Reshaping a minibinder against an Arm DNA-binding domain-containing protein

The target, an Arm DNA-binding domain-containing protein from Burkholderiales: MGQLNELLIKAAQPRNTEYLLADGEGLYLRVRPTAKVWVYRYKREGKEAKLSLGHYPALSLAAARKKSRAEAEKLASGADPRLARREDRERERVSRLSTFELTARAWHAQAWKDRQWSAGYAKKVMRHLELHVFRSGAP

The starting design, an 83-residue helical minibinder: SDREVGQLLMLLPVVKQALKSAKREYLEGGDDFFYEKYGDPITEKDVKRAIVERAFDDVEEVIPEEMKPALRKMKKMFLAALQ

Predicted structure:
């Protein structure tokens, strides 16, 4: 049984600084000056952690309770919810680097064709991309 | 110049990818870092601006220094399109 209801959430007024309203079982509504955000708070290995779940009212109270329970189940099974989200974001960063390199190579191939570059010039341009544009450097 | 146009075309797919990621992060409520750096935007325009700012910061982290002037020019174009 959660402590919050729609009336309490709607009545929550912004203050000069943010504050939290507890629903129970690690779920809080963070009331910022301009937004209300659902947060799951937990401890792991003696350290406090928190994880945003979504904005009120787009994420309803019922949906926020469902999400916080899912995160609590991950924690109970030995996973760390914050680590999982961090790993997803790292995969996205690696994907952005790969996309950039693929796009630059596709541009080079099209420019070679469209501008009718000599093979020597095309290799010079690719060498420049490898040395100065791509992070991995030349092979 | 042709060099500048080529650089902008190379960046566009990465920027589009980063915009999708930044939008998803905003819909998840952001973390403390997002709030501290980009704020809690009130209007739809302010939300779009925060998403653009986040996305371009993310792209800047993975591209070389030589490409950063082109990225900043593209950022200005995206921000101007929000007006």
């Amino acid at each position: 049984m959660g402590q919050l209801n729609e009336l309490l959430i709607k009545a929550a007024q912004p203050r000069n600084t943010e504050y939290l309203l507890a629903d129970g079982e690690g779920l809080y509504l963070r009331v910022r000056p301009t937004a209300k955000v659902w947060v799951y708070r937990y401890k792991r290995e003696g350290k406090e952690a928190k994880l945003s779940l979504g904005h009120y009212p787009a994420l309803s109270l019922a949906a926020a309770r469902k999400k916080s329970r899912a995160e609590a189940e991950k924690l109970a099974s030995g996973a760390d919810p914050r680590l999982a989200r961090r790993e997803d974001r790292e995969r996205e960063r690696v994907s952005r680097l790969s996309t950039f390199e693929l796009t630059a190579r596709a541009w080079h191939a099209q420019a070679w064709k469209d501008r009718q570059w000599s093979a020597g010039y095309a290799k010079k341009v690719m060498r420049h991309l490898e040395l100065h544009v791509f992070r991995s450097g030349a092979p | 110049s042709d060099r500048e146009v080529g650089q902008l075309l190379m960046l566009l797919p990465v920027v589009k990818q980063a915009l999708k990621s930044a939008k998803r992060e905003y819909l998840e409520g952001g973390d403390d870092f997002f709030y501290e750096k980009y704020g809690d935007p009130i209007t739809e325009k302010d939300v779009k601006r925060a998403i653009v700012e986040r996305a371009f910061d993310d792209v800047e982290e993975v591209i070389p220094e030589e490409m950063k002037p082109a990225l900043r020019k593209m950022k200005k174009m995206f921000l101007a399109a929000l007006q």

The site spans two kinds of target surface. Strands and a loop present R30, R32, T34 and K50 through H55. Helices present a charged stretch from R85 to R96, then the greasier L97, F100, A104 and W107, with H128 and V133 further along. Every structure and outcome here is a computational prediction, and none comes from an assay.

Each candidate modifies the incumbent, the best design so far. Replacements are always in the binder, and the partners they touch are always in the target.

The first candidate is D58P, in the binder's third helix, where the aspartate rests against R96. The prediction is a regression from the incumbent. No reliable bound arrangement emerges, perhaps because proline lacks the backbone NH that a helix needs.

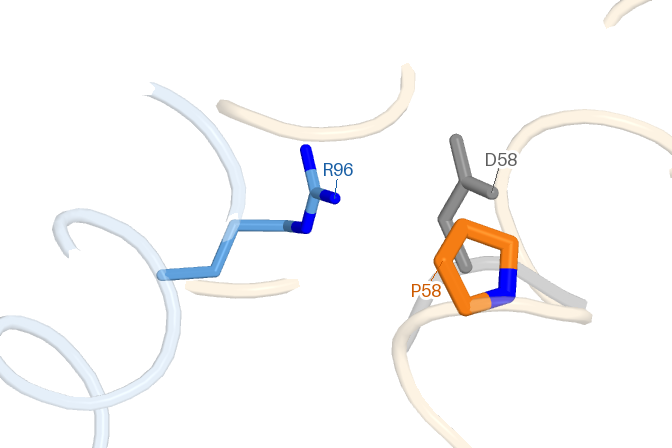
D58P near target R96, overlaid on the earlier pose, with the old side chain gray, the new one orange and target residues blue. Dashes in these pictures mark polar contacts in a single prediction; the text counts only contacts that most of the models share.

Next come Q17E and V62D. Q17, in the first helix, hydrogen-bonds to S95 and T99 and leans on R96. V62, in the third, touches R93 and L97, and its backbone hydrogen-bonds to R135. In this variant, predicted binding is weaker than the incumbent's. Its placement is uncertain, and either new negative charge could be responsible.

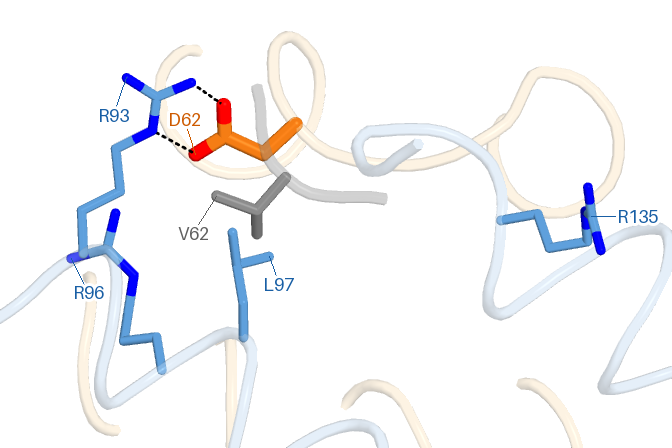
V62D with target R93, R96, L97 and R135.

R24K alters a first-helix arginine that forms a salt bridge with E92. Here the replacement lowers predicted affinity, and the binder finds no convincing position. Lysine keeps the charge, so the contacts offer little explanation.

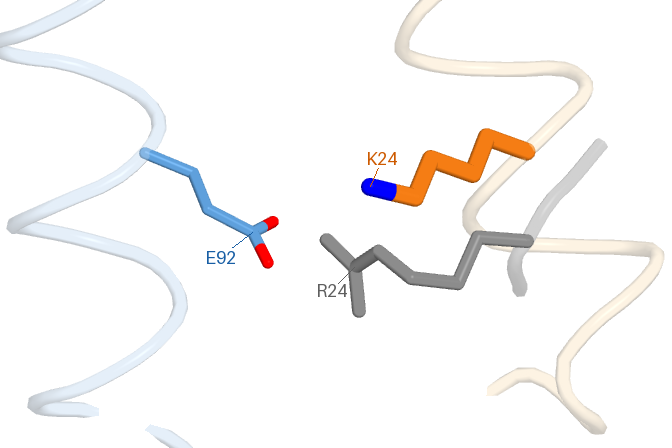
R24K beside target E92.

E28Q neutralizes a glutamate at the end of the first helix that pairs with R89 and makes a backbone hydrogen bond with G54. The predicted affinity roughly equals that of the incumbent, which stays. Glutamine only grazes S52 through G54, R85 and R89, while binder L11 loses F100 and binder V62 loses R93. These contacts do not explain why so little changes.

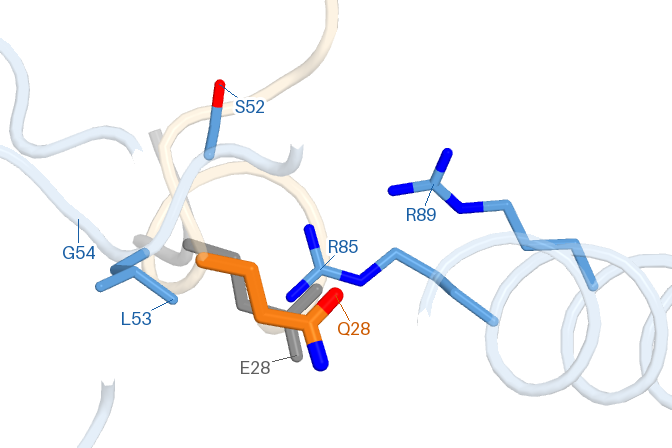
E28Q with target S52, L53, G54, R85 and R89.

Y35R and E60L arrive together. Y35, in the second helix, lies against R32, while E60, in the third, has no steady partner. The pair is a predicted step back, with no dependable docking. An arginine facing R32 may be repelled, though the leucine could also contribute.

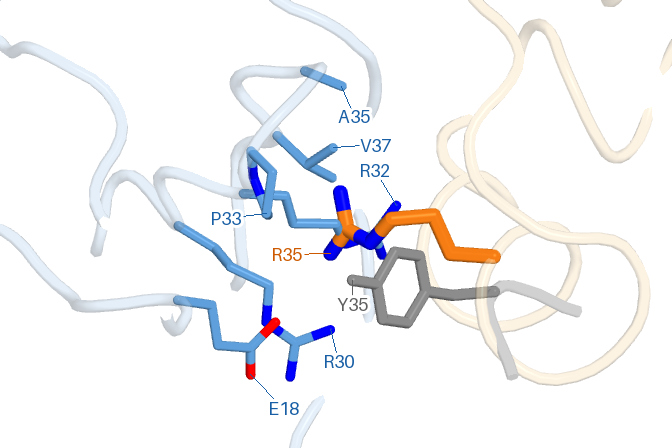
Y35R overlaid on the earlier pose, near target R30, R32, P33 and V37.

The next candidate combines M10I with V62D. M10, in the first helix, contacts A104 and W107, and V62 sits against R93 and L97. Modelled binding is far stronger, and this becomes the incumbent, carrying both replacements forward. I10 touches F100, T103, A104 and W107, with a backbone hydrogen bond to T103. D62 keeps L97 and forms a salt bridge with R93. Elsewhere, binder E28 gains R85 and binder D58 leaves R96.

A better-filled hydrophobic patch and a new charge pair are both plausible causes, and this candidate cannot separate them. It does cast suspicion on Q17E in the earlier pairing with V62D.

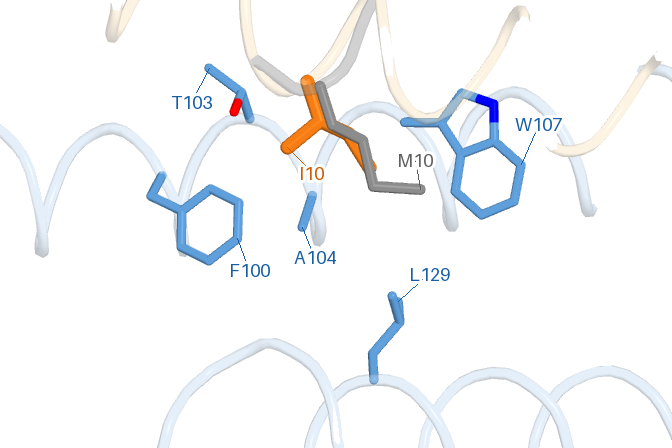
M10I with target F100, T103, A104, W107 and L129.

I63K changes a loop isoleucine, just after the third helix, that nestles against F100. It sharply lowers predicted affinity and leaves no trustworthy pose. Burying a charge against that aromatic ring is probably costly.

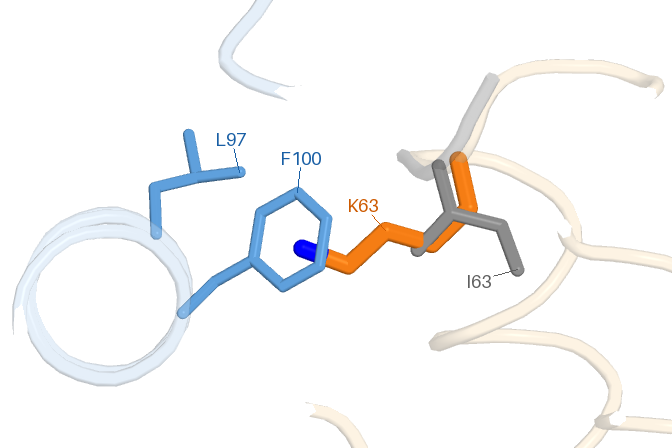
I63K overlaid on the earlier pose, beside target L97 and F100.

R24K returns on the current incumbent, where R24 pairs with E92 but also lies near the like-charged R89. The predicted affinity exceeds the incumbent's, so K24 is carried forward. Lysine bridges to both D88 and E92, and the close approach to R89 disappears, which may explain the gain. Since the same replacement hurt the starting design, its value seems to depend on the rest of the interface.

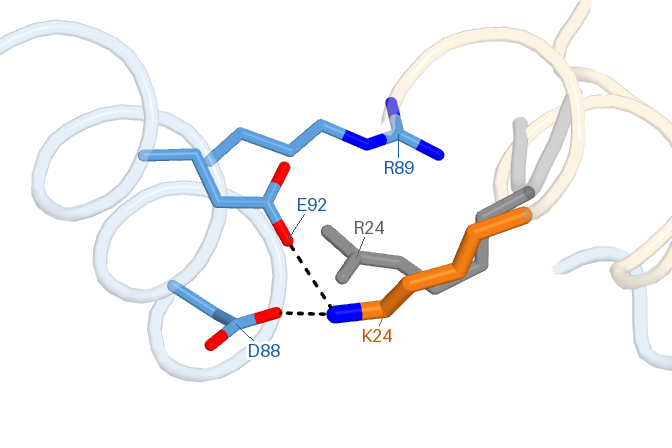
R24K with target D88, R89 and E92.

Q17D and Y35E replace the glutamine bonded to S95 and T99 and the tyrosine lying against R32. The prediction is a large regression, without a settled binding mode. Aspartate may be too short to reproduce glutamine's hydrogen bonds, and glutamate gives up the ring, but their effects cannot be separated.

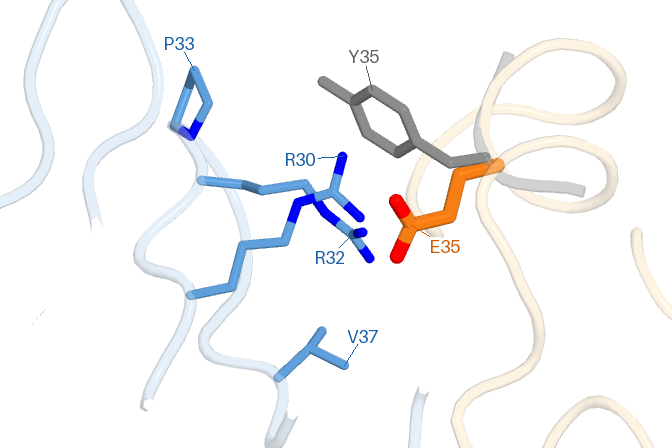
Y35E overlaid on the earlier pose, with target R30, R32, P33 and V37.

G30H and E66Y act on separate parts of the site. The loop residue G30 makes a backbone hydrogen bond to S52, and E66, in the fourth helix, hydrogen-bonds to H128. This variant's predicted binding is much weaker. H30 bonds to R85 instead, and Y66 moves against V133. Binder K24 loses both salt bridges, and binder D40 and R54 approach like charges on target E18 and R89. Although binder D2 gains a salt bridge with R115, the added bulk seems to shift the fit unfavorably.

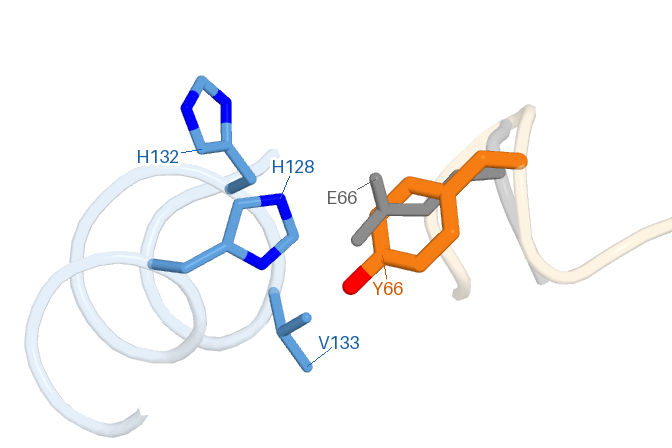
E66Y with target H128, H132 and V133, the old binder overlaid on the new pose.

D32H and D62K remove acids from the second and third helices. D32 pairs with R30 and K50, and D62 with R93. Together they greatly lower predicted affinity, and no clear complex forms. Both give up charge partners, and lysine would probably repel R93, though neither is tested alone.

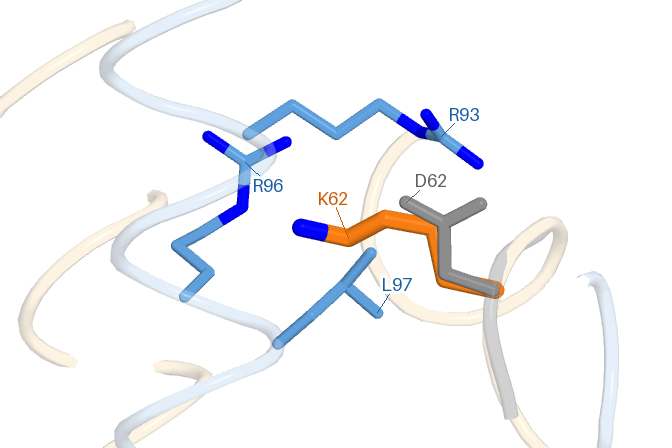
D62K overlaid on the earlier pose, near target R93, R96 and L97.

P13N replaces a first-helix proline that sits against T103. The predicted affinity trails the incumbent's by a wide margin, and the binder's position becomes uncertain. Proline may supply a compact nonpolar contact, or a helix shape, that asparagine cannot.

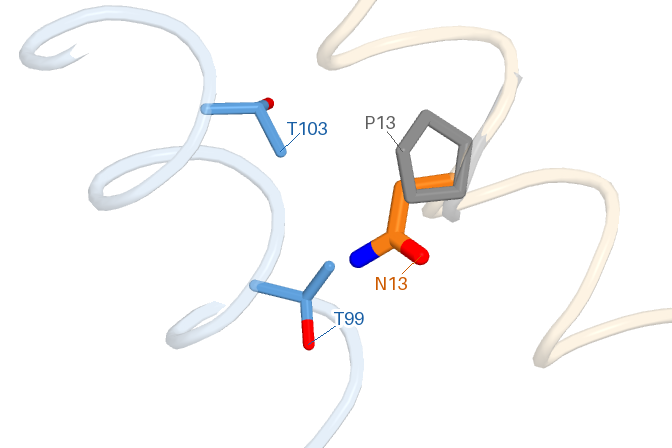
P13N overlaid on the earlier pose, beside target T99 and T103.

D62T changes only the aspartate that touches L97 and pairs with R93. The computed result is a large step back. Threonine keeps L97 but loses R93, which suggests that the negative charge matters considerably in this design.

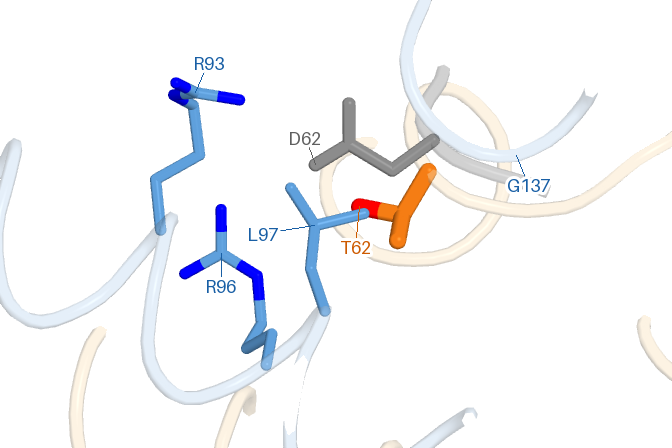
D62T with target R93, R96 and L97.

I10T puts a smaller, polar side chain where isoleucine meets F100, T103, A104 and W107. Binding in this variant is predicted to be far weaker. Threonine retains F100, A104 and the backbone bond to T103, but no longer reaches W107 or fits against T103. Binder Q17 also loses S95, while binder D2 and D40 gain bonds to R115 and T34. Both side chains branch near the backbone, so nonpolar bulk is probably what is missing.

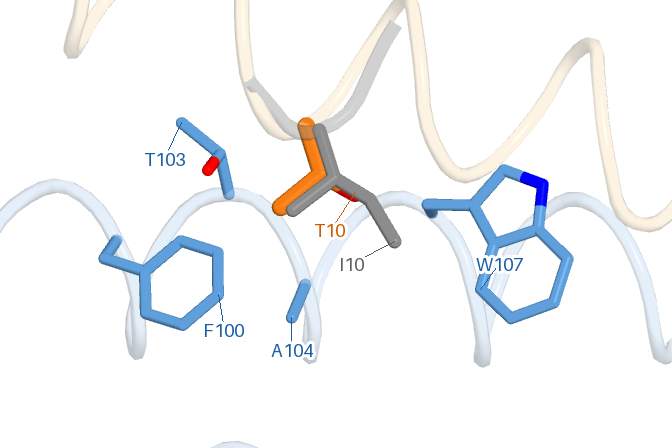
I10T with target F100, T103, A104 and W107.

P13L and Y26S both fall in the first helix. P13 touches T103, and Y26 lies against H55 and bonds to it through the backbone. The pair cuts predicted affinity steeply, leaving no credible docked structure. Leucine may crowd the space near T103, or serine may leave H55 uncovered.

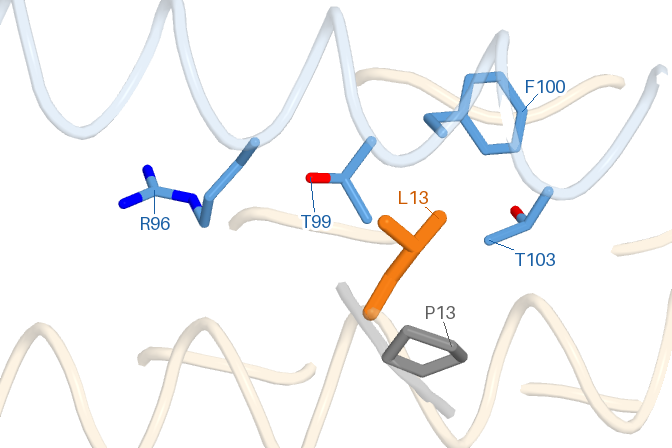
P13L overlaid on the earlier pose, with target R96, T99, F100 and T103.

Y35L and P64I replace the tyrosine against R32 and a loop proline that contacts F100 and V133. The expected affinity falls far short of the incumbent's. L35 merely brushes R30, R32 and H55, and I64 hardly reaches V133. Binder Q17, K24 and E28 lose bonds to S95, D88 and R89 respectively, although binder D40 gains contact with R32 and binder D62 pairs with R96. Shape apparently matters here as well as greasiness.

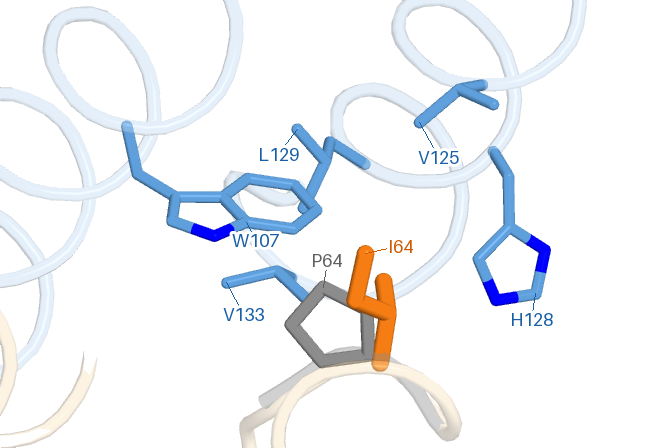
P64I with target W107, H128, L129 and V133, the old binder overlaid on the new pose.

E28Q is tried again, now that E28 pairs with R85 and R89 and makes backbone bonds with L53 and G54. The prediction is essentially no change, so the incumbent keeps E28. Glutamine preserves the backbone bonds, still rests on R85 and hydrogen-bonds to R89, while binder D40 gains contact with R32. As before, the charge appears dispensable.

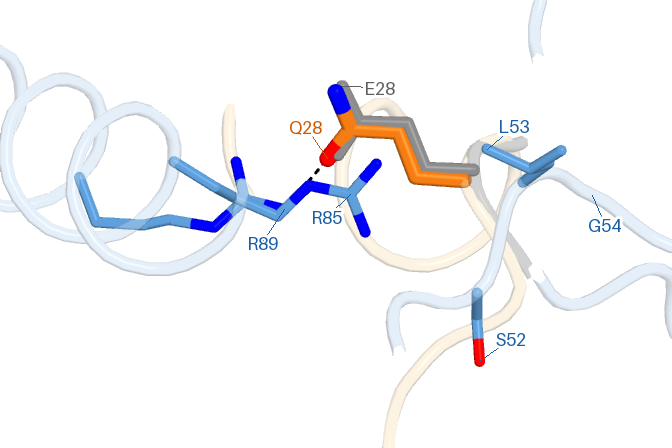
E28Q beside target S52, L53, G54, R85 and R89.

A18G and E25R both alter the first helix, where A18 just skims R96 and E25 forms a salt bridge with R89. This variant's modelled binding is much weaker. G18 still skims R96. R25 pairs with D88 and E92 but sits against the like-charged R89, which also loses its bridge to binder E28. New salt bridges from binder D2 to R115 and binder D62 to R96 do not compensate. Repulsion is a plausible cause, as is glycine loosening the helix.

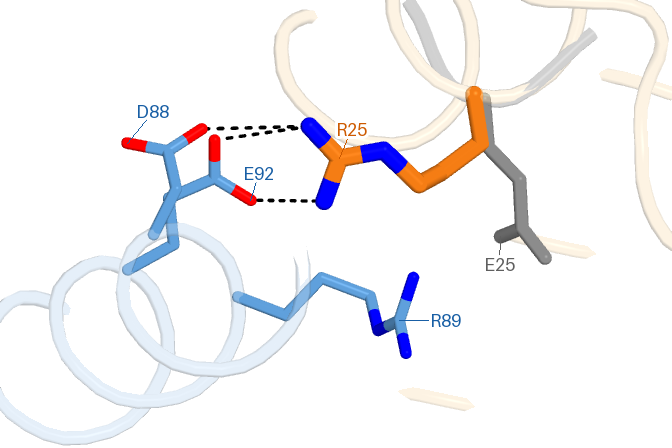
E25R with target D88, R89 and E92.

I10A and L11I change neighbors in the first helix. I10 covers the patch from F100 to W107, and L11 touches F100. They lower predicted affinity greatly, and no firm pose results. Alanine probably leaves a gap, in keeping with I10T, though the reshaped side chain at 11 may contribute.

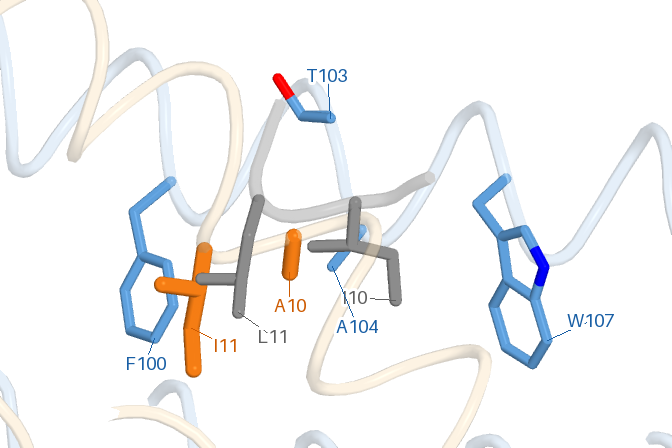
I10A and L11I overlaid on the earlier pose, with target F100, T103, A104 and W107.

The best design overall carries M10I, R24K and V62D. It is predicted to bind far better than the start, with a confidently modelled interface.

Its sequence: SDREVGQLLILLPVVKQALKSAKKEYLEGGDDFFYEKYGDPITEKDVKRAIVERAFDDVEEDIPEEMKPALRKMKKMFLAALQ

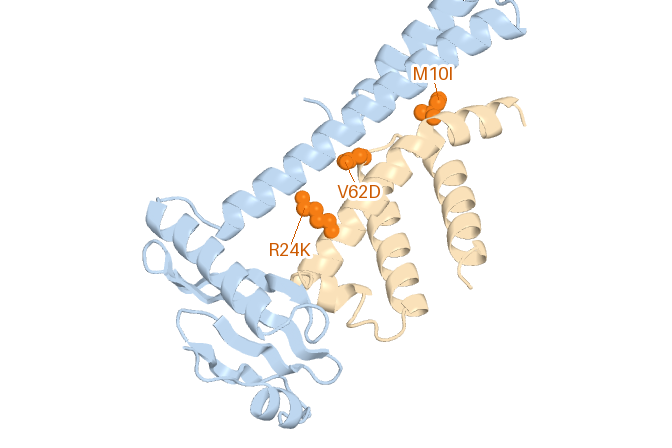
The final complex, with the target pale blue, the binder pale orange and side chains that differ from the start as orange spheres.

For this target, the predictions favor close nonpolar coverage of F100, T103, A104 and W107. That means isoleucine at binder position 10, proline at 13 and a hydrophobic residue at 63, supported in the model by L11, V14, P64 and M67. They also favor matched charges along the target's helix, with aspartate at binder position 62 for R93 and, once I10 and D62 are present, lysine at 24 for D88 and E92.

The evidence is less direct for keeping binder Q17, E25, Y26, G30, D32, Y35 and E66, since each was changed only alongside something else. Position 28 accepts either glutamate or glutamine. The things to avoid are a small or polar residue at 10, a charge against F100, proline at 58 in the third helix and, more tentatively, positive side chains facing the target's R32, R89 or R93.